# A nanobody on the helical face of a DUF4286 protein

The surface covered by this nanobody is mostly a helix of its target, a DUF4286 family protein from Planctomycetota, along with the loop that follows and a patch of neighbouring strands. All structures and binding outcomes described here were calculated rather than measured.

Target sequence: MNAPALYEVEATFADHTVAERWVRWMLDEHITEVCRCGATMGRLIRIDGEKVRYVAQYEFASPGQLENYLQHHAPRLRAEGASRFPLELVSYSRRTGIILRPGG

Starting nanobody: QVQLVESGGGLVQAGGSLRLSCAASGFLSPDDVVHWYRQAPGKEREWVAAILLLNSSTHYADSVKGRFTISRDNAKNTVYLQMNSLKPEDTAVYYCNVLTFLSLDVLEQYWGQGTQVTVSA

In silico complex, binder last:
């Protein structure tokens, strides 16, 4: 099985100032740590619209590598985020998938 | 199942200090986060501080940074909030909260009953 896997974390904020601190933390530290723990790439996207929303996208080499990340690393990394940004300040939605390619 | 009991609240004059305790009965995971919140009469609940149990890293709301310190004692399964340089605006009921993650999008929160802190001018 060689299809890449996708892991997305959507974050929604009520307060722009909180969001700016979260973006700084994501770009300076957290995305790099996710990649150190198995993601082959990561990026942060500001979602257009009236809500203050961002999506962190991570690619993993395979569903198995994503499962390994989710089982062995993600609990610690989610707890670290929650200790810095309590859930009253940010709402998360998470999803996983398989990356489909043309001709692939 | 975790039960939380806060203690250490009371009446203190401005400039004084108090130490709050949050005693947990039941198991706390290293991946749990312990928060302190507060709620003044007629106001929304406000986050105050957090400690990540895994590595004891701490974080604070701007309004208390430099005055409050969250800490833990693993031997007693207890988290503390040391409150120094207290101001009348710190008057509130203080709540302990434990956040634990069960799976990707499933979490649980446990709340104590609260302890009253009153700071007189």
């Amino acid at each position: 099985m060689n299809a890449p896997a996708l892991y997305e974390v959507e974050a929604t904020f009520a307060d722009h100032t909180v969001a700016e601190r979260w973006v700084r933390w994501m770009l300076d530290e957290h995305i790099t740590e996710v990649c150190r723990c198995g993601a082959t790439m990561g990026r942060l996207i500001r979602i257009d619209g009236e809500k203050v929303r961002y999506v962190a996208q991570y690619e993993f080499a395979s569903p198995g590598q994503l499962e390994n990340y989710l089982q062995h690393h993600a609990p610690r990394l989610r707890a670290e985020g929650a200790s810095r940004f309590p859930l009253e300040l940010v709402s998360y939605s998470r999803r996983t998938g398989i990356i489909l390619r043309p001709g692939g | 199942q975790v039960q939380l009991v806060e203690s250490g609240g009371g009446l203190v004059q401005a400039g004084g200090s108090l130490r709050l305790s949050c005693a947990a009965s039941g198991f706390l995971s290293p991946d749990d986060v312990v928060h302190w919140y507060r709620q003044a009469p007629g106001k929304e609940r406000e986050w105050v501080a957090a400690i990540l149990l895994l590595n004891s890293s701490t974080h604070y709301a701007d309004s208390v940074k430099g005055r409050f310190t969250i800490s833990r004692d693993n031997a007693k399964n207890t988290v503390y909030l040391q409150m120094n340089s207290l101001k009348p605006e710190d008057t509130a009921v203080y709540y302990c909260n434990v956040l634990t993650f069960l799976s990707l999008d499933v979490l649980e929160q446990y709340w104590g009953q609260g302890t009253q802190v009153t700071v007189s001018a």

Residues are numbered sequentially along each chain, without an antibody scheme. At the start, CDR1 and CDR2 lay along the target's helix from Pro75 to Arg84, framework residues met its Pro86 and Glu88, and CDR3 reached its Arg78, Leu87, Tyr7 and Arg94. Each trial mutated the template, meaning the best design up to that point.

## Trial 1: H59T

H59T made the predicted interaction much weaker. The binder's His59, in CDR2, had rested against the target's Ser83 and Arg84, and with threonine the complex could not be modelled reliably. A short, branched side chain probably could not cover what the ring had.

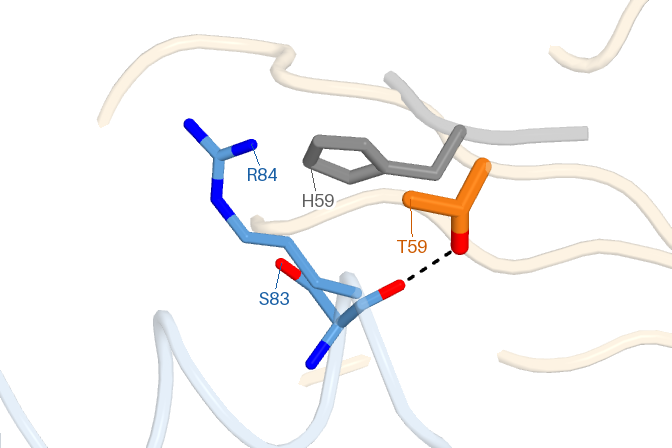
H59T beside the target's Ser83 and Arg84, with the old side chain gray, the new one orange and target residues blue. Throughout, dashed lines are the polar contacts of just the one model drawn; a bond that most other predictions lack is treated as absent in the text.

## Trial 2: A50S + S103L + Q109L

These mutations gave a far poorer predicted binder, with no dependable placement. In the template, CDR2's Ala50 touched the target's Ser83, CDR3's Ser103 made a backbone hydrogen bond to its Arg78, and CDR3's Gln109 had no consistent partner. No single mutation could be blamed.

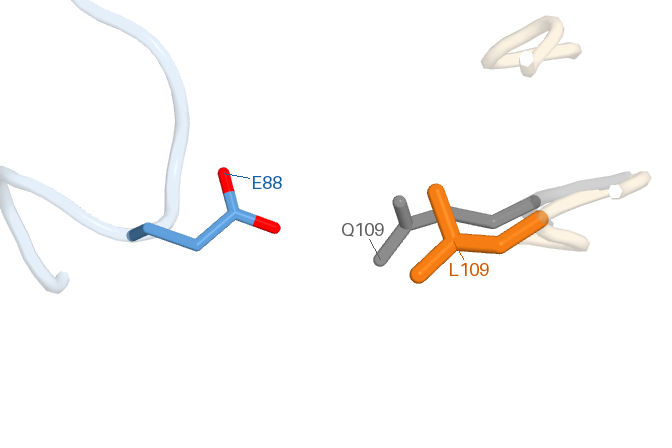
Q109L near the target's Glu88, overlaid on the template's pose.

## Trial 3: L52K

The computed verdict on L52K was a large loss. CDR2's Leu52 had lain against the target's Ala79 and Glu80. Lysine might have paired with that glutamate, but no convincing complex emerged, perhaps because a long, charged side chain fitted badly so close to the helix.

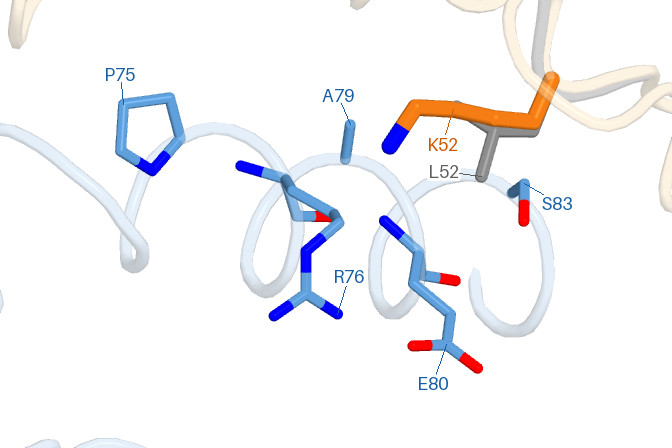
L52K near the target's Ala79 and Glu80, overlaid on the template's pose.

## Trial 4: A50Y + L52Y + H59Q

The predicted outcome for engagement was a steep decline, leaving the binding mode uncertain. These CDR2 positions had covered the target's Ala79, Glu80, Ser83 and Arg84. The tyrosines may have crowded the helix, although losing His59 could have been enough.

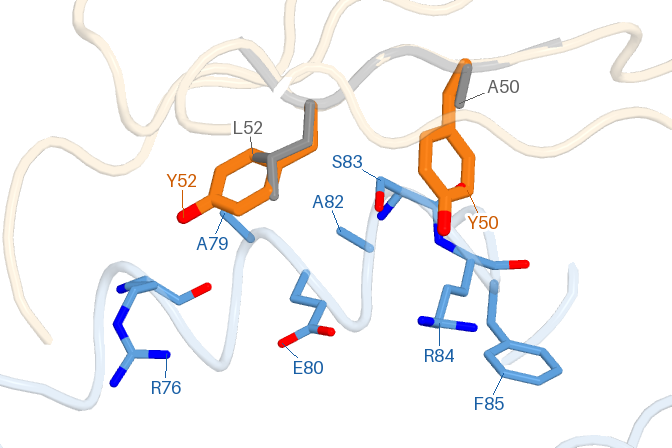
L52Y and A50Y near the target's Ala79, Glu80 and Ser83, overlaid on the template's pose.

## Trial 5: D31E + L54E + H59D + S103D

This acidic set greatly weakened the modelled interaction. The original residues had met the target's Pro75, Arg76, Ser83, Arg84 and Arg78. Despite those arginines, the carboxylates yielded no trustworthy pose; the cost of stripping water from them may have outweighed any attraction.

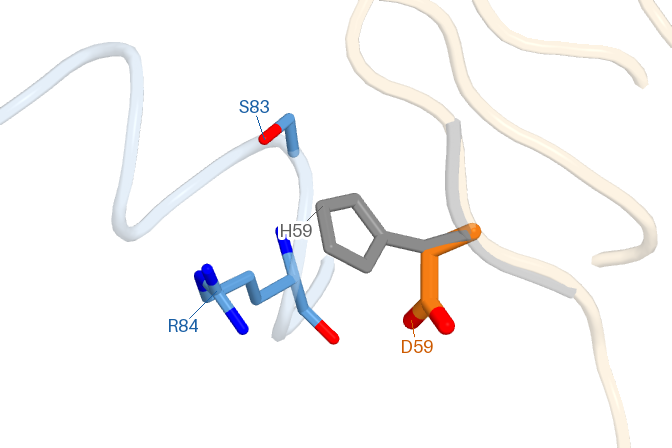
H59D near the target's Ser83 and Arg84, overlaid on the template's pose.

## Trial 6: D31H + V33L + L52V + L107V

The nanobody became a much poorer binder in the prediction, and its position was unresolved. CDR1's Val33 had fitted against the target's Ala79, Ala82 and Ser83, where leucine may have been too long. Contacts with the target's Pro75, Glu80 and Leu87 were also at stake, so the cause remained open.

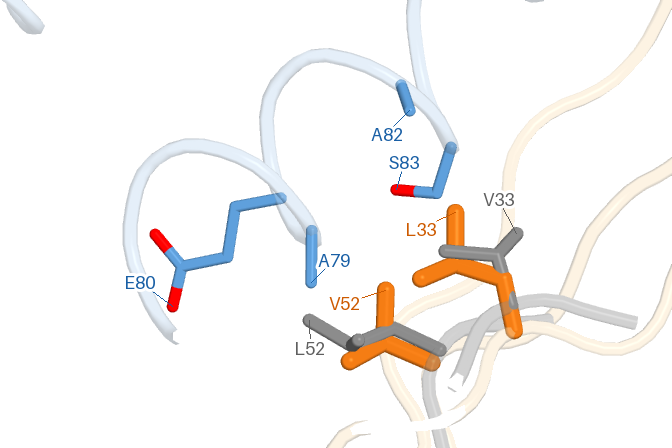
V33L and L52V beside the target's Ala79, Glu80, Ala82 and Ser83.

## Trial 7: A50F

The predicted effect of A50F on binding was essentially nil, and the template was kept. Alanine had touched the target's Ser83, whereas phenylalanine met Ala79 and Glu80 in a shifted pose. The binder's His35 gained contacts with Ala79 and Ser83, but its Val33 left Ser83 and its Tyr37 lost Glu88. The gains and losses apparently cancelled.

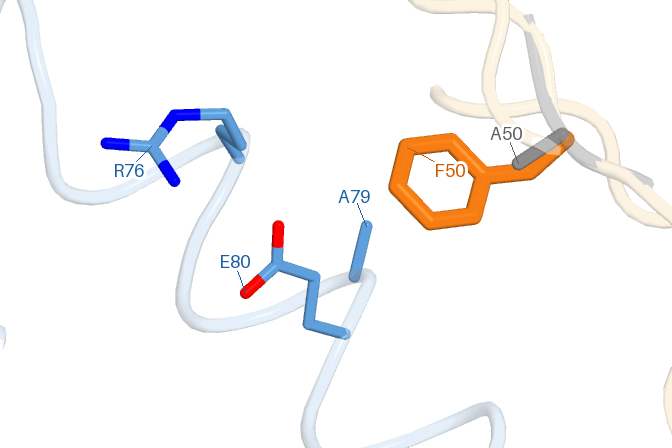
A50F near the target's Arg76, Ala79 and Glu80, with the old binder overlaid on the new pose.

## Trial 8: D31F

D31F improved computed engagement and was carried forward. In CDR1, aspartate had contacted the target's Pro75, while phenylalanine covered both Pro75 and Arg76. A nonpolar side chain probably suited the proline ring and the arginine's aliphatic stem better. The binder's His35 also picked up the target's Pro86.

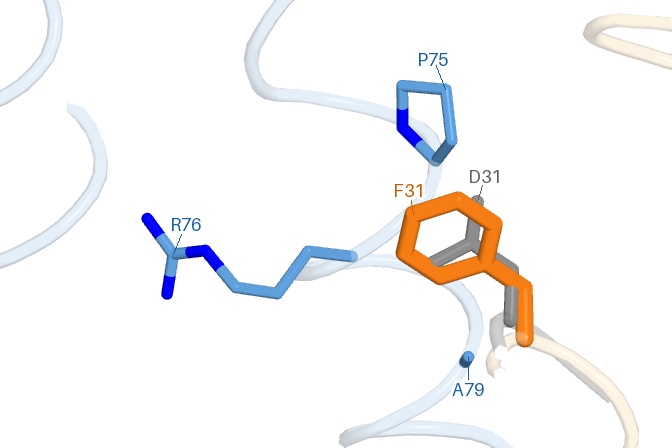
D31F beside the target's Pro75, Arg76 and Ala79.

## Trial 9: L52V + F101S + L104G + D105Y

Together these made the predicted interaction far weaker, with no credible complex. Besides shortening Leu52, they removed CDR3's Phe101 from the target's Arg78 and Ala82, and its Asp105 from a salt bridge with Arg94. The binder's Leu104 had by then only grazed Leu70 and Arg78. Lost nonpolar surface and lost charge pairing were both plausible causes.

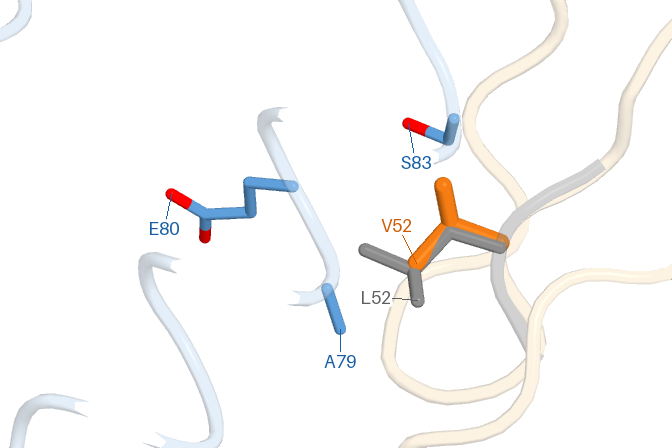
L52V near the target's Ala79, Glu80 and Ser83, overlaid on the template's pose.

## Trial 10: V33F + H35M + F101E

This combination produced a markedly poorer predicted binder that could not be docked with confidence. The binder's Val33 and Phe101 had shared the target's Ala82, and its His35 had touched Pro86. Either a bulky ring at 33 or a charge at 101 could have disturbed this close fit.

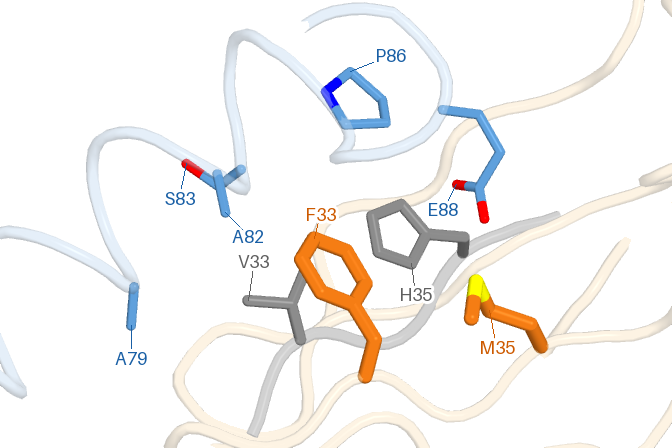
V33F and H35M beside the target's Ala79, Ala82, Ser83 and Pro86.

## Trial 11: L104W

The modelled result for L104W was a gain in binding, and it entered the template. Where leucine had skimmed the target's Leu70 and Arg78, tryptophan lay against Tyr7, Leu70 and Arg94 and made a backbone hydrogen bond to Arg78. The broad indole seemed to fill the space between helix and strands. The binder's His35 regained a hydrogen bond to the Ala82 backbone, though its Phe31 lost Pro75 and its Asp105 lost the Arg94 salt bridge.

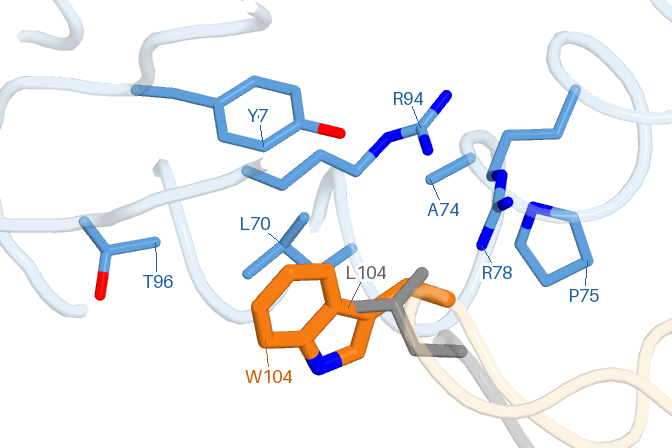
L104W among the target's Tyr7, Leu70, Arg78 and Arg94.

## Trial 12: H59D

With H59D, predicted engagement fell sharply, and no reliable pose remained. Histidine had again been lying against the target's Ser83 and Arg84. Aspartate offered that arginine an opposite charge, yet fared like threonine, suggesting that the ring's shape and reach mattered more.

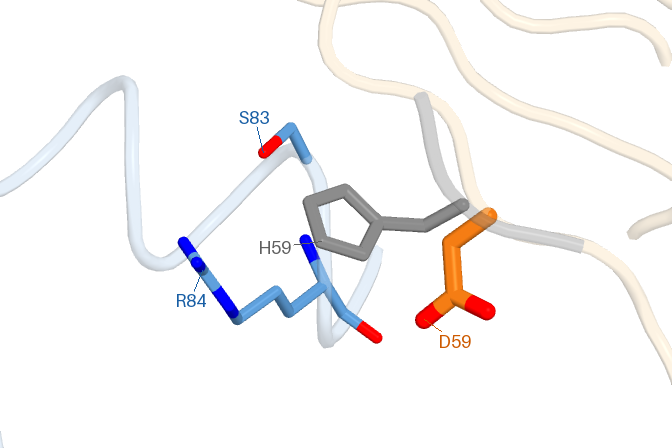
H59D beside the target's Ser83 and Arg84.

## Trial 13: L52N + V106S + L107Q

These mutations strengthened the computed interaction, and all were retained. CDR3's Gln107 kept leucine's contact with the target's Leu87 and added a hydrogen bond to Arg78, a plausible but unisolated source of the gain. Ser106, like valine, only brushed Arg78, and Asn52 sat more loosely over Ala79 and Glu80 than leucine had. The binder's Phe31 recovered Pro75, Ser103 its backbone bond to Arg78, and Trp104 reached Arg95, while Phe101 lost Ala82.

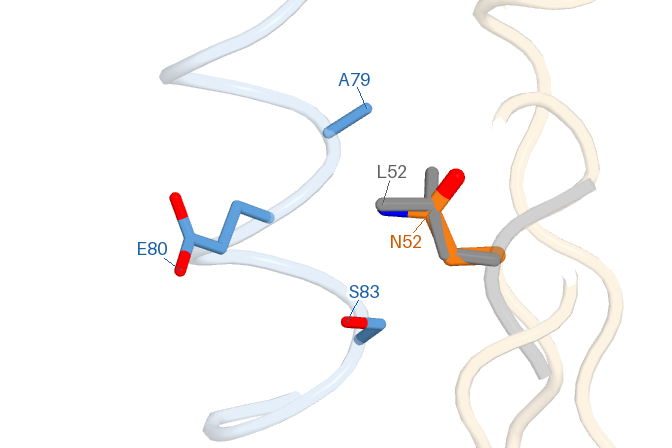
L52N beside the target's Ala79, Glu80 and Ser83.

## Trial 14: L54G + T100Q + F101I + D105N

This set gave a better predicted binder and became the template. Ile101 kept phenylalanine's contacts with the target's Arg78 and Ala79 and added Pro75, while the binder's Ser106 gained a backbone hydrogen bond to Arg78. Gly54 gave up Arg76, Asn105 lost a marginal contact with Arg94, and Trp104 left Arg95. Position 100 had no lasting contact before or after. CDR3 may have settled better against the helix, but the credit could not be divided.

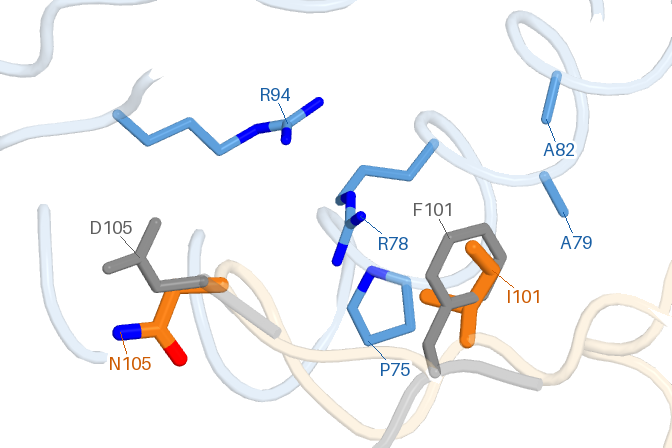
F101I and D105N near the target's Pro75, Arg78, Ala79 and Arg94.

## Trial 15: H59Q + I101V + S103W + W104I

The prediction for this group was a heavy loss of binding, with the pose undetermined. It removed His59, shortened Ile101, put bulk at Ser103 beside the target's Arg78, and took the indole away from its Tyr7, Leu70, Arg94 and Thr96. Any of these could have contributed.

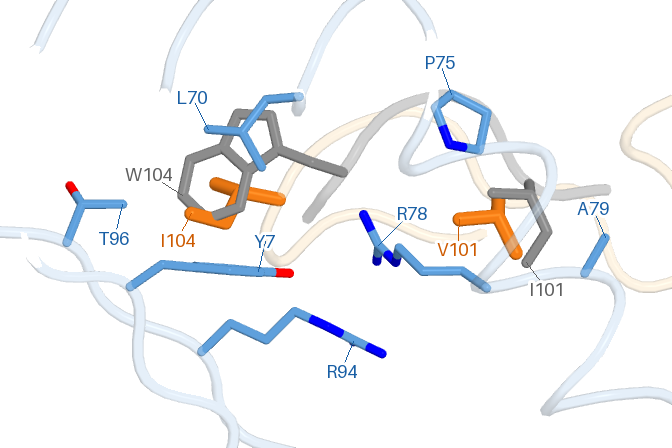
W104I and I101V near the target's Tyr7, Leu70, Pro75 and Arg78, overlaid on the template's pose.

## Trial 16: F31L

F31L left predicted engagement about the same, so phenylalanine stayed. Leucine covered the target's Pro75 and Arg76 just as the ring had, implying that nonpolar bulk counted here more than aromaticity.

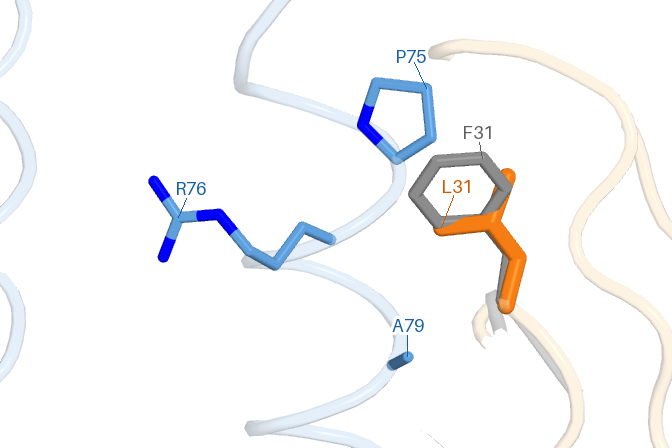
F31L beside the target's Pro75, Arg76 and Ala79.

## What the target wants from a binder

The best design came from trial 14 and carried D31F + L52N + L54G + T100Q + F101I + L104W + D105N + V106S + L107Q. Its predicted binding was far better than at the start, with a confidently modelled interface.

Final nanobody: QVQLVESGGGLVQAGGSLRLSCAASGFLSPFDVVHWYRQAPGKEREWVAAINLGNSSTHYADSVKGRFTISRDNAKNTVYLQMNSLKPEDTAVYYCNVLQILSWNSQEQYWGQGTQVTVSA

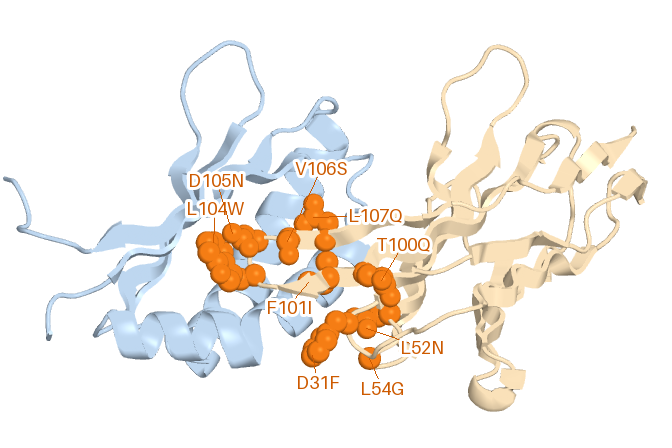
The final complex, with the target pale blue, the binder pale orange and side chains that differ from the start as orange spheres.

The predictions favored phenylalanine or leucine at binder position 31 over the target's Pro75 and Arg76, histidine at 59 against Ser83 and Arg84, and tryptophan at 104 between helix and strands. Less directly, they supported a compact valine at 33, a hydrophobic residue at 101, and hydrogen bonds to the target's Arg78 from Gln107 and the backbone at 103, 104 and 106. The binder's Trp47 on Pro86, Leu99 on Leu87 and Arg45 salt bridge to Glu88 persisted but were never varied.

The clearest things to avoid in the models were threonine or aspartate at 59 and lysine at 52. Both charged substitutions fared badly despite an opposite charge nearby, so fit to this surface appeared to be a better guide than charge pairing alone.